The target is S100 calcium binding protein A8 from Myotis.

Target sequence: MLTEMENTLNNFIEIYHKYSKLQGSDHALYGNDFKKLLEDECPHFLQNKNAATWFKELDINRDNAINFQEYLTLVIKVGLHAHDEIHKE

Starting binder sequence: SSEAAFRNFAKFLRSLSDEELEEFLVNLRKAIKKVEEESLEEAEKYVEENVKSPKAKKVIFLFARAVNKDLEAMS

The predicted pose of the binder on its target:
């Protein structure tokens, strides 16, 4: 379990850095990059919300970029949604 | 694959009670911030002192350590 979770967490980090851009010393995930992340990595979870709507919900500090902390909110929301979809009759 | 990663994480989240889930979300965010702004040692101390659920604590430790390792590799 811990080994699988460690791989899972590393995968989430790799995904964020695959799509984010370096802004000074920090990484940020901008709207177009965020859209590509969702389309490539989370296609089955874009139900009634498009990428722009998700971006607006996750951009808590309203700086028009998703930082790593805000990205973890997406990871949590997608994870909860995916689990519900798989286990629904 | 990324879908498998989200599924495994979703399974973990569903194993938590509503109280444990709230504790996990709040403290994961704080721990990650401490790794980024202070140190892994300070983040781990925070988690030990502030997270009661053993399962949530273990996963937050794993997140903090993974973020720290990634920051070191990217710096």
């Amino acid at each position: 379990m811990l080994t699988e979770m460690e791989n899972t967490l590393n995968n989430f980090i790799e995904i964020y850095h695959k799509y984010s851009k370096l802004q000074g010393s920090d990484h940020a995930l901008y709207g177009n990059d965020f859209k590509k992340l969702l389309e490539d990595e989370c296609p089955h979870f874009l139900q009634n919300k498009n990428a722009a709507t998700w971006f607006k919900e996750l951009d808590i500090n309203r700086d028009n970029a998703i930082n790593f902390q805000e990205y973890l909110t997406l990871v949590i929301k997608v994870g909860l949604h995916a689990h519900d979809e798989i286990h629904k009759e | 694959s990324s879908e498998a990663a989200f599924r495994n994480f979703a399974k973990f989240l569903r194993s938590l009670s509503d109280e444990e889930l709230e504790e996990f979300l709040v403290n994961l965010r704080k721990a990650i911030k401490k790794v980024e702004e202070e140190s892994l040692e300070e983040a781990e101390k925070y988690v030990e002192e502030n997270v009661k659920s053993p399962k949530a604590k273990k996963v937050i430790f794993l997140f903090a350590r993974a973020v720290n390792k990634d920051l070191e590799a990217m710096s």

All structures and binding outcomes here are computed predictions, and none has been measured.

## Step 1: Positions 21 and 36

Problem: What happens when helix 2 of the starting binder takes L21→R and E36→Q?

Solution: Predicted affinity increases greatly, and this design becomes the reference against which further replacements are made and compared. Binder L21 has no steady partner, whereas R21 lies against target L80. Binder E36 only grazes target F68, whereas Q36 hydrogen-bonds to target Q69. Arginine's long stem can cover a leucine, and a neutral amide pairs well with another amide, so either replacement may contribute.

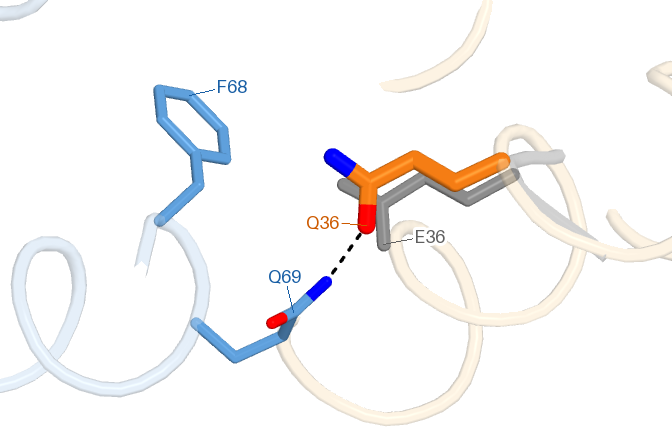
E36→Q beside target F68 and Q69, with the old side chain gray, the new one orange and target residues blue. Each close-up shows one of several predicted models, with close polar atoms joined by dashes; the text goes by what most predictions agree on, which may be fewer bonds.

## Step 2: Positions 5 and 8

Problem: How do A5→G and N8→H fare in the binder's helix 1?

Solution: The pair ranks worse and is dropped. Binder H8 reaches target M1 and hydrogen-bonds to target E4, which N8 simply rests against. However, G5 gives up alanine's close fit with target T8, N11 and F12, and binder S2 loses contacts with target E41. Glycine's missing methyl and greater flexibility may outweigh the new bond.

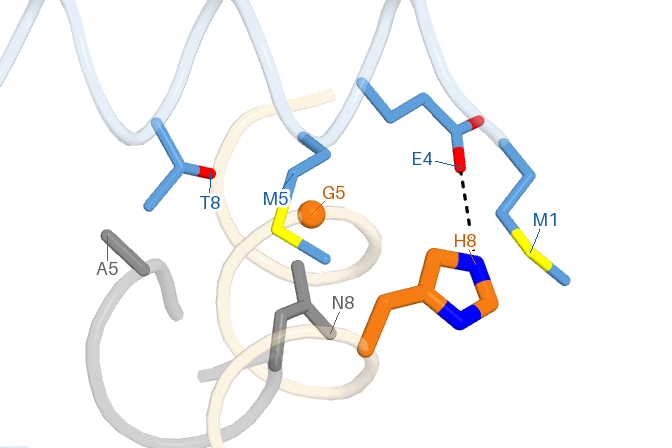
N8→H and A5→G near target M1, E4, M5 and T8, with the old binder laid onto the new pose.

## Step 3: Positions 9 and 25

Problem: What do the beta-branched replacements F9→V and L25→I do to the binder?

Solution: They are predicted to be strongly deleterious, so the reference stays. There, binder F9 sits among target F12, V75 and I76, and binder L25 meets target T73 and I76. The variant cannot be placed reliably, so its contacts are unknown. Valine plausibly leaves much of the ring's hydrophobic site empty, though I25 may share the blame.

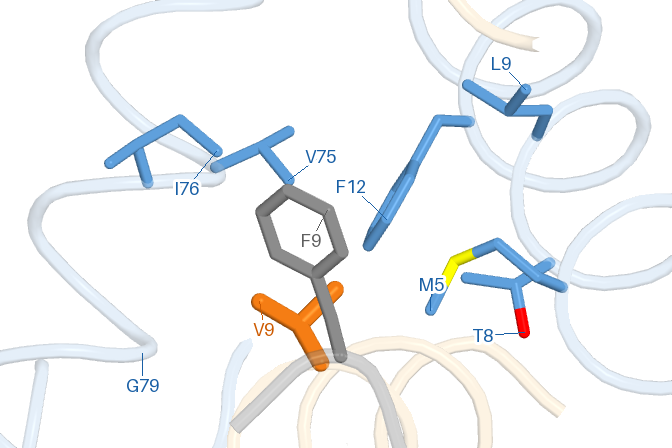
F9→V among target residues including F12, V75 and I76.

## Step 4: Positions 6 and 66

Problem: Suppose the binder takes F6→N in helix 1 and A66→W in helix 4. What follows?

Solution: The design ranks far worse and is set aside. Binder F6 normally nestles against target F12, C42, V75 and V78, while A66 skims target N10 and I13. No dependable arrangement emerges for the variant. A polar amide probably suits that greasy patch poorly, and tryptophan may need more room than alanine leaves.

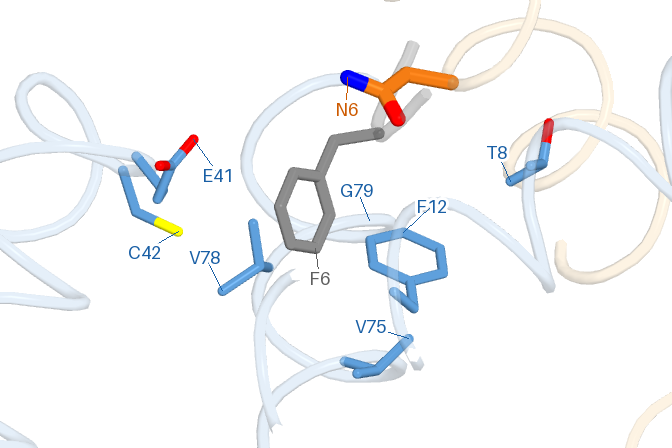
F6→N with surrounding target residues including F12, C42, V75 and V78.

## Step 5: Positions 24 and 59

Problem: How does the binder respond to F24→Y in helix 2 and V59→M in helix 4?

Solution: Predicted affinity decreases sharply, and neither is kept. In the reference, F24 touches target I76 and V59 lightly brushes target M5 and L9. The variant's placement is uncertain, so contacts cannot settle the cause. An added hydroxyl or a longer side chain might disturb the nonpolar packing.

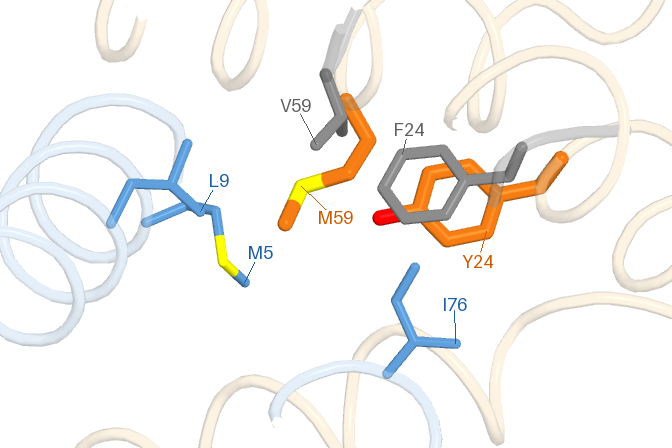
V59→M and F24→Y with target M5, L9 and I76.

## Step 6: Positions 2 and 28

Problem: What is the effect of S2→T near the binder's N-terminus, together with L28→Y in helix 2?

Solution: The modelled interaction gets weaker, and the reference stands. Binder T2 adds contact with target I15 and still hydrogen-bonds to target E41, but lacks serine's bond to that residue's backbone. Y28 only skirts target L72, where leucine fits closely. Binder I32 and Q36 also lose their contacts with target F68 and Q69, suggesting that helix 2 sits less snugly.

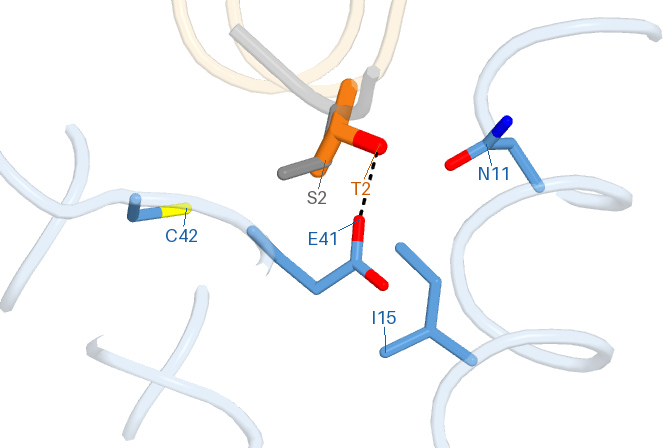
S2→T beside target N11, I15, E41 and C42.

## Step 7: Positions 8 and 12

Problem: Where do N8→K and F12→M, both in helix 1, leave the binder?

Solution: It is predicted to bind far worse, and both are discarded. In the reference, binder N8 meets target E4 and binder F12 covers target M5. Lysine could in principle pair with that glutamate, but the variant has no trustworthy pose to show it. Exchanging a rigid ring for a flexible chain is one possible cost.

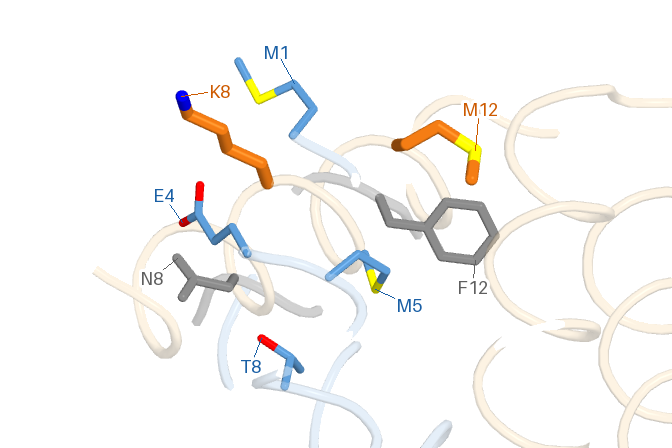
N8→K and F12→M near target M1, E4, M5 and T8, with the variant laid onto the earlier design's pose.

## Step 8: Positions 28 and 67

Problem: What comes of adding rings to the binder's helices 2 and 4, through L28→F and V67→Y?

Solution: The pair is predicted to be deleterious and is not retained. Binder F28 keeps leucine's contact with target L72 and adds I76, while Y67 meets target F68 as valine does. These contacts do not explain the decline.

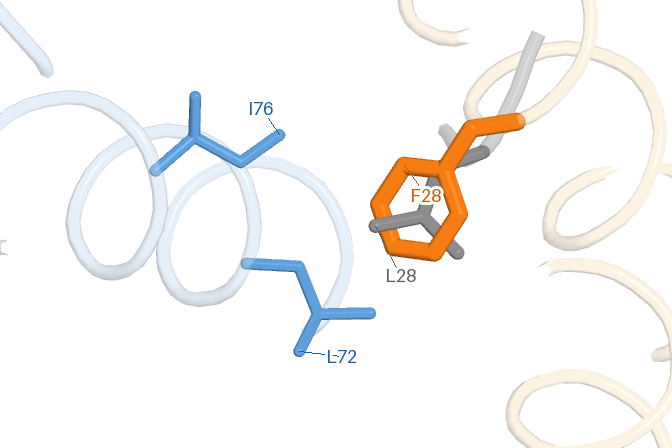
L28→F next to target L72 and I76.

## Step 9: Positions 5 and 7

Problem: How do two tyrosines, A5→Y and R7→Y, perform in the binder's helix 1?

Solution: Predicted affinity decreases, leaving the reference unchanged. Binder Y5 retains alanine's partners, target T8, N11 and F12, and adds a hydrogen bond to N11. Y7, though, loses arginine's contact with target I86. Binder F24 and L28 also part from target I76 and L72, so the added bulk may shift how the binder sits.

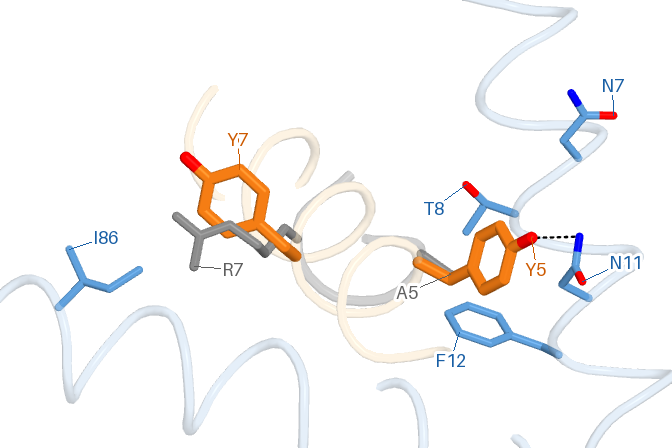
A5→Y and R7→Y with target N7, T8, N11, F12 and I86.

## Step 10: Positions 10 and 14

Problem: What do A10→G and R14→H do farther along the same binder helix?

Solution: The modelled interaction gets stronger, and both enter the reference. G10 loosens alanine's contact with target G79 and H83. H14 keeps arginine's partner, target H83, while also touching target L80 and hydrogen-bonding to its backbone and to target D84. Binder F9 gains target L9. Removing the methyl may let the helix settle where histidine can make these bonds, but the two effects are not separated.

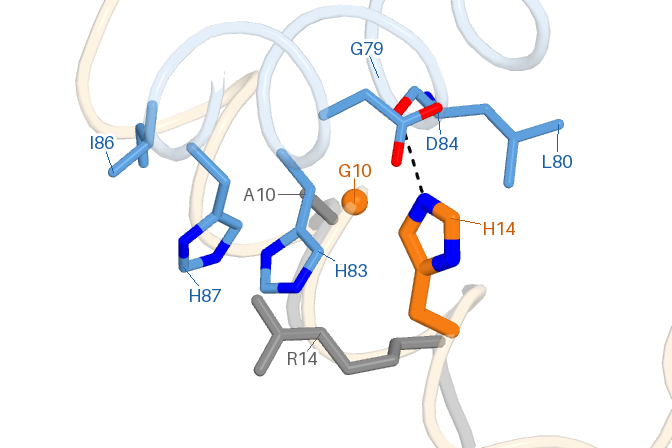
R14→H and A10→G facing target residues including G79, L80, H83 and D84.

## Step 11: Positions 6 and 7

Problem: What should we expect from F6→W and R7→L in the binder's helix 1?

Solution: The pair is predicted to be neutral and is not adopted. Like phenylalanine, W6 contacts target F12, C42, V75 and V78, and it adds a hydrogen bond to the backbone of target E41. L7 keeps target I86 and adds A82, while binder Q36 loses its bond to target Q69. The hydrophobic patch seems to accept another large ring.

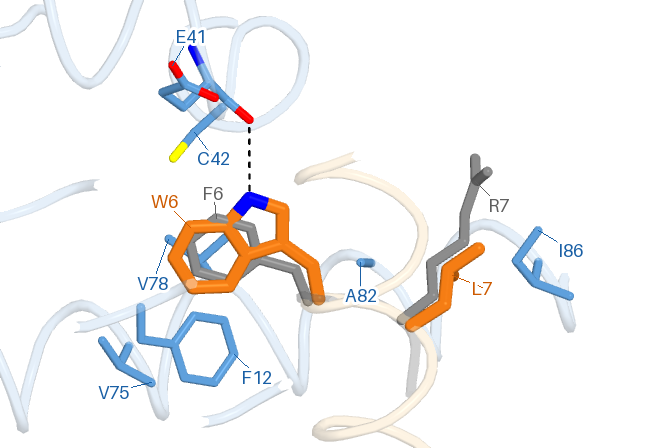
F6→W and R7→L among target F12, E41, C42, V75, V78, A82 and I86.

## Step 12: Positions 8 and 36

Problem: What if the binder takes N8→V along with Q36→E, which restores its original glutamate?

Solution: It ranks about the same, so the reference holds. V8 still touches target E4 and T8 but cannot make asparagine's hydrogen bond to T8, and E36 gives up the bond to target Q69. Neither bond appears essential. This hints that binder R21 matters more in step 1, although V8 could be masking a loss.

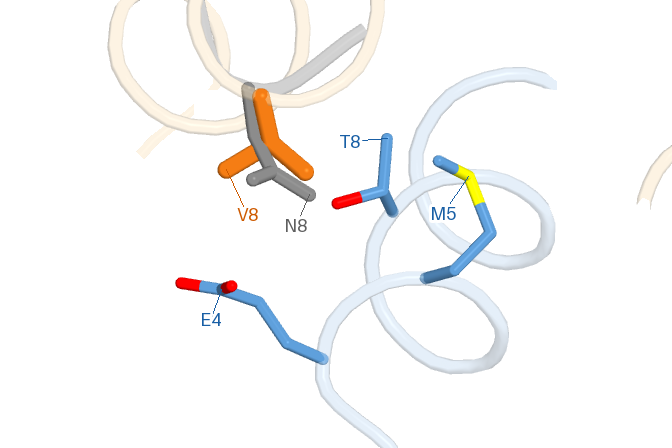
N8→V near target E4, M5 and T8.

## Step 13: Positions 10 and 29

Problem: How does the binder fare with G10→T in helix 1 and R29→V in helix 2?

Solution: The modelled interaction gets much weaker, and the pair is rejected. V29, like arginine, makes only glancing contact with target Q69 and T73. T10 presses against target G79, which glycine merely skims, while binder H14 loses target L80 and binder R7 loses target I86. A branched side chain at position 10 may prop the helix away.

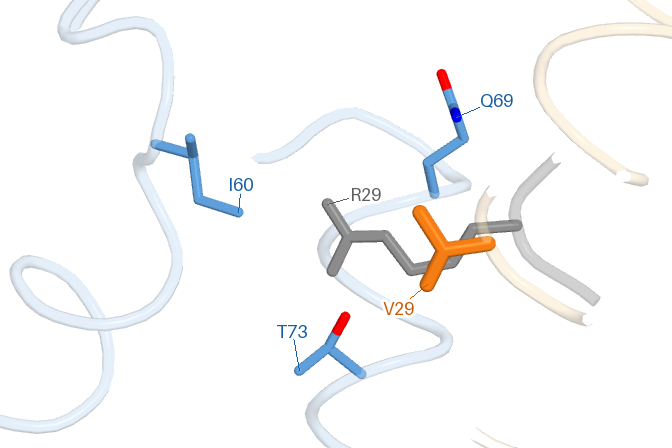
R29→V near target I60, Q69 and T73.

## Step 14: Positions 13 and 33

Problem: What results from L13→F in the binder's helix 1 and K33→D in its helix 2?

Solution: Predicted affinity decreases steeply, so neither goes forward. Binder L13 spans target I76 and L80, but F13 holds only L80, and neighbouring binder H14 loses its contacts there. D33 lacks even lysine's faint touch on target Q69. The ring may fit poorly, though the charge reversal could also matter.

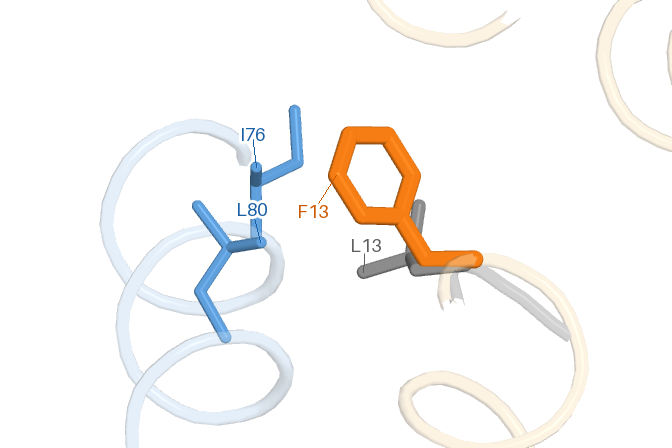
L13→F beside target I76 and L80.

## Step 15: Positions 2 and 63

Problem: What happens when S2→T is paired with F63→L in the binder's helix 4?

Solution: This combination ranks far worse and is dropped. T2 again gains target I15 and loses the backbone bond to target E41. Binder F63 bridges target L9 and L72, whereas L63 reaches only L9, and binder I32 loses target F68 and L72. The ring may support this whole hydrophobic cluster, though its effect is not isolated.

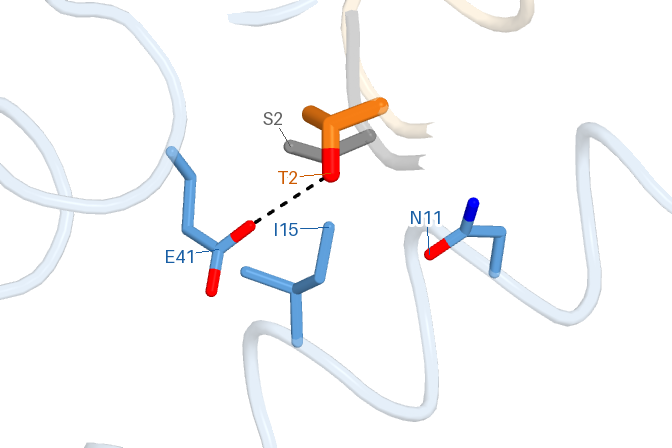
S2→T with target N11, I15 and E41.

## Step 16: Positions 29 and 70

Problem: What does the binder make of R29→I and D70→Y, which remove charges from helices 2 and 4?

Solution: Predicted affinity is essentially unchanged, and so the reference stays. I29 turns arginine's loose approach into close contact with target Q69 and L72. Y70 remains against target I13 and H17 but lacks aspartate's hydrogen bond to H17, which binder M74 also ceases to touch. Gains and losses may cancel.

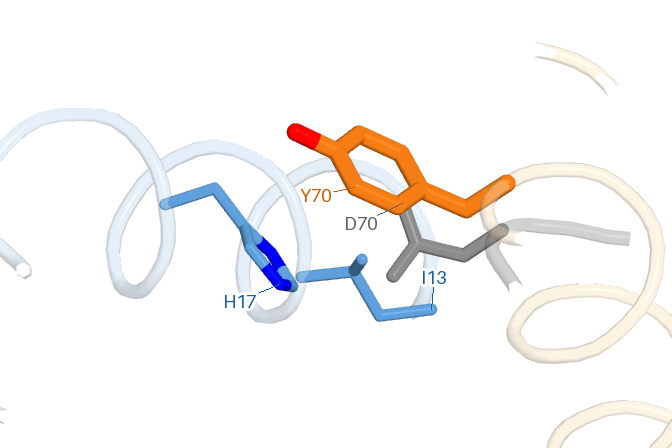
D70→Y beside target I13 and H17.

## Step 17: Positions 29 and 63

Problem: How does the binder rank with one ring added and another removed, R29→W and F63→V?

Solution: Far worse, and both are discarded. W29 rests against target Q69, which arginine only brushes. V63 keeps target L9 but loses L72, and binder R21 and M74 lose target L80 and H17. Both designs with a smaller residue at 63 break the same bridge, which strengthens the inference that phenylalanine's reach matters.

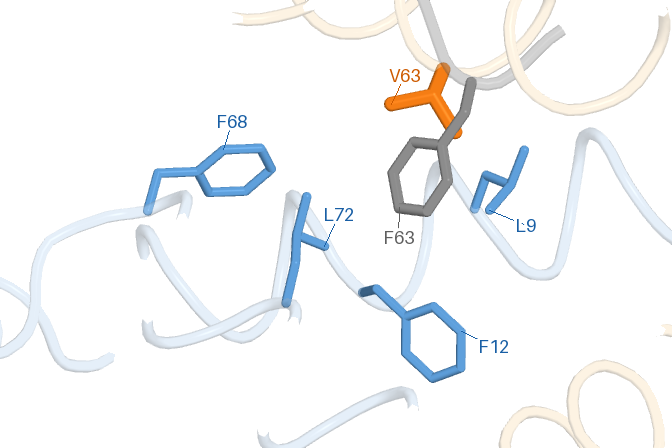
F63→V among target L9, F12, F68 and L72.

## Step 18: Lysines at 29 and 70

Problem: What do R29→K and D70→K bring to the binder's helices 2 and 4?

Solution: The pair is predicted to be beneficial, and both join the reference. Where arginine hardly engages, K29 lies against target Q69 and hydrogen-bonds to T73. K70 keeps contact with target I13 and H17, exchanging aspartate's hydrogen bond to H17 for a salt bridge with target E14. Binder H14 loses its backbone bond to target L80. Lysine's nonpolar stem and charged tip plausibly suit both sites.

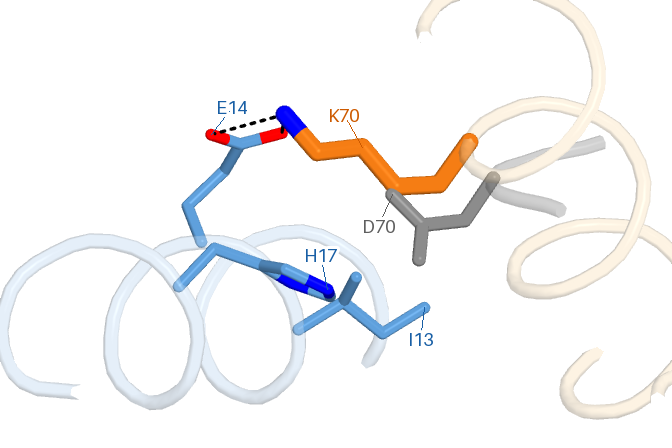
D70→K with target I13, E14 and H17.

## What the target wants

The best design comes from step 18 and carries L21→R, E36→Q, A10→G, R14→H, R29→K and D70→K. It is predicted to bind far better than the start, with a confidently modelled interface.

Final binder sequence: SSEAAFRNFGKFLHSLSDEEREEFLVNLKKAIKKVQEESLEEAEKYVEENVKSPKAKKVIFLFARAVNKKLEAMS

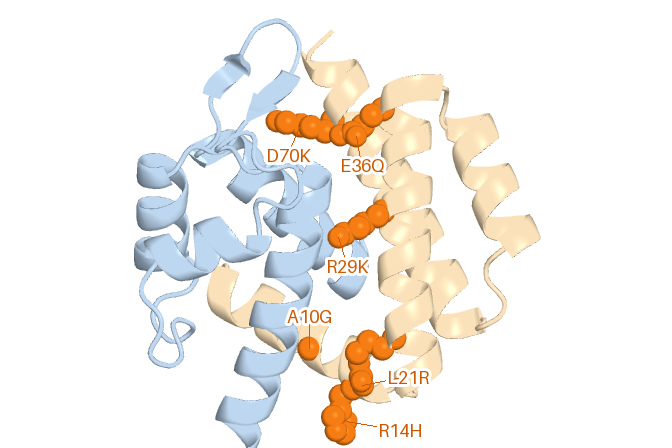
The whole final complex, with the target pale blue, the binder pale orange and side chains that differ from the start as orange spheres.

Since the replacements come in pairs, preferences at single positions are inferences. The predictions favor a hydrophobic centre: a large aromatic at binder position 6 against target F12, C42, V75 and V78, phenylalanine at 9 against target F12, V75 and I76, and phenylalanine at 63 spanning target L9 and L72. They also favor keeping binder F12, L13, F24, L25, L28 and V59 over target M5, L72, I76 and L80.

Small binder residues are favored along helix 1: S2 by target E41, A5 by target N11, and G10, in combination with H14, by target G79 and H83. Around the centre, the predictions favor long side chains with polar tips: R21 over target L80, K29 by target Q69 and T73, and K70 by target E14. The hydrogen bond from binder Q36 seems dispensable.

The predictions argue against shrinking the central rings or replacing them with small polar groups, branching at binder position 10, glycine at 5, and new rings at 5, 13 or 28. An added contact often comes with losses elsewhere, so each replacement is best judged across the whole interface.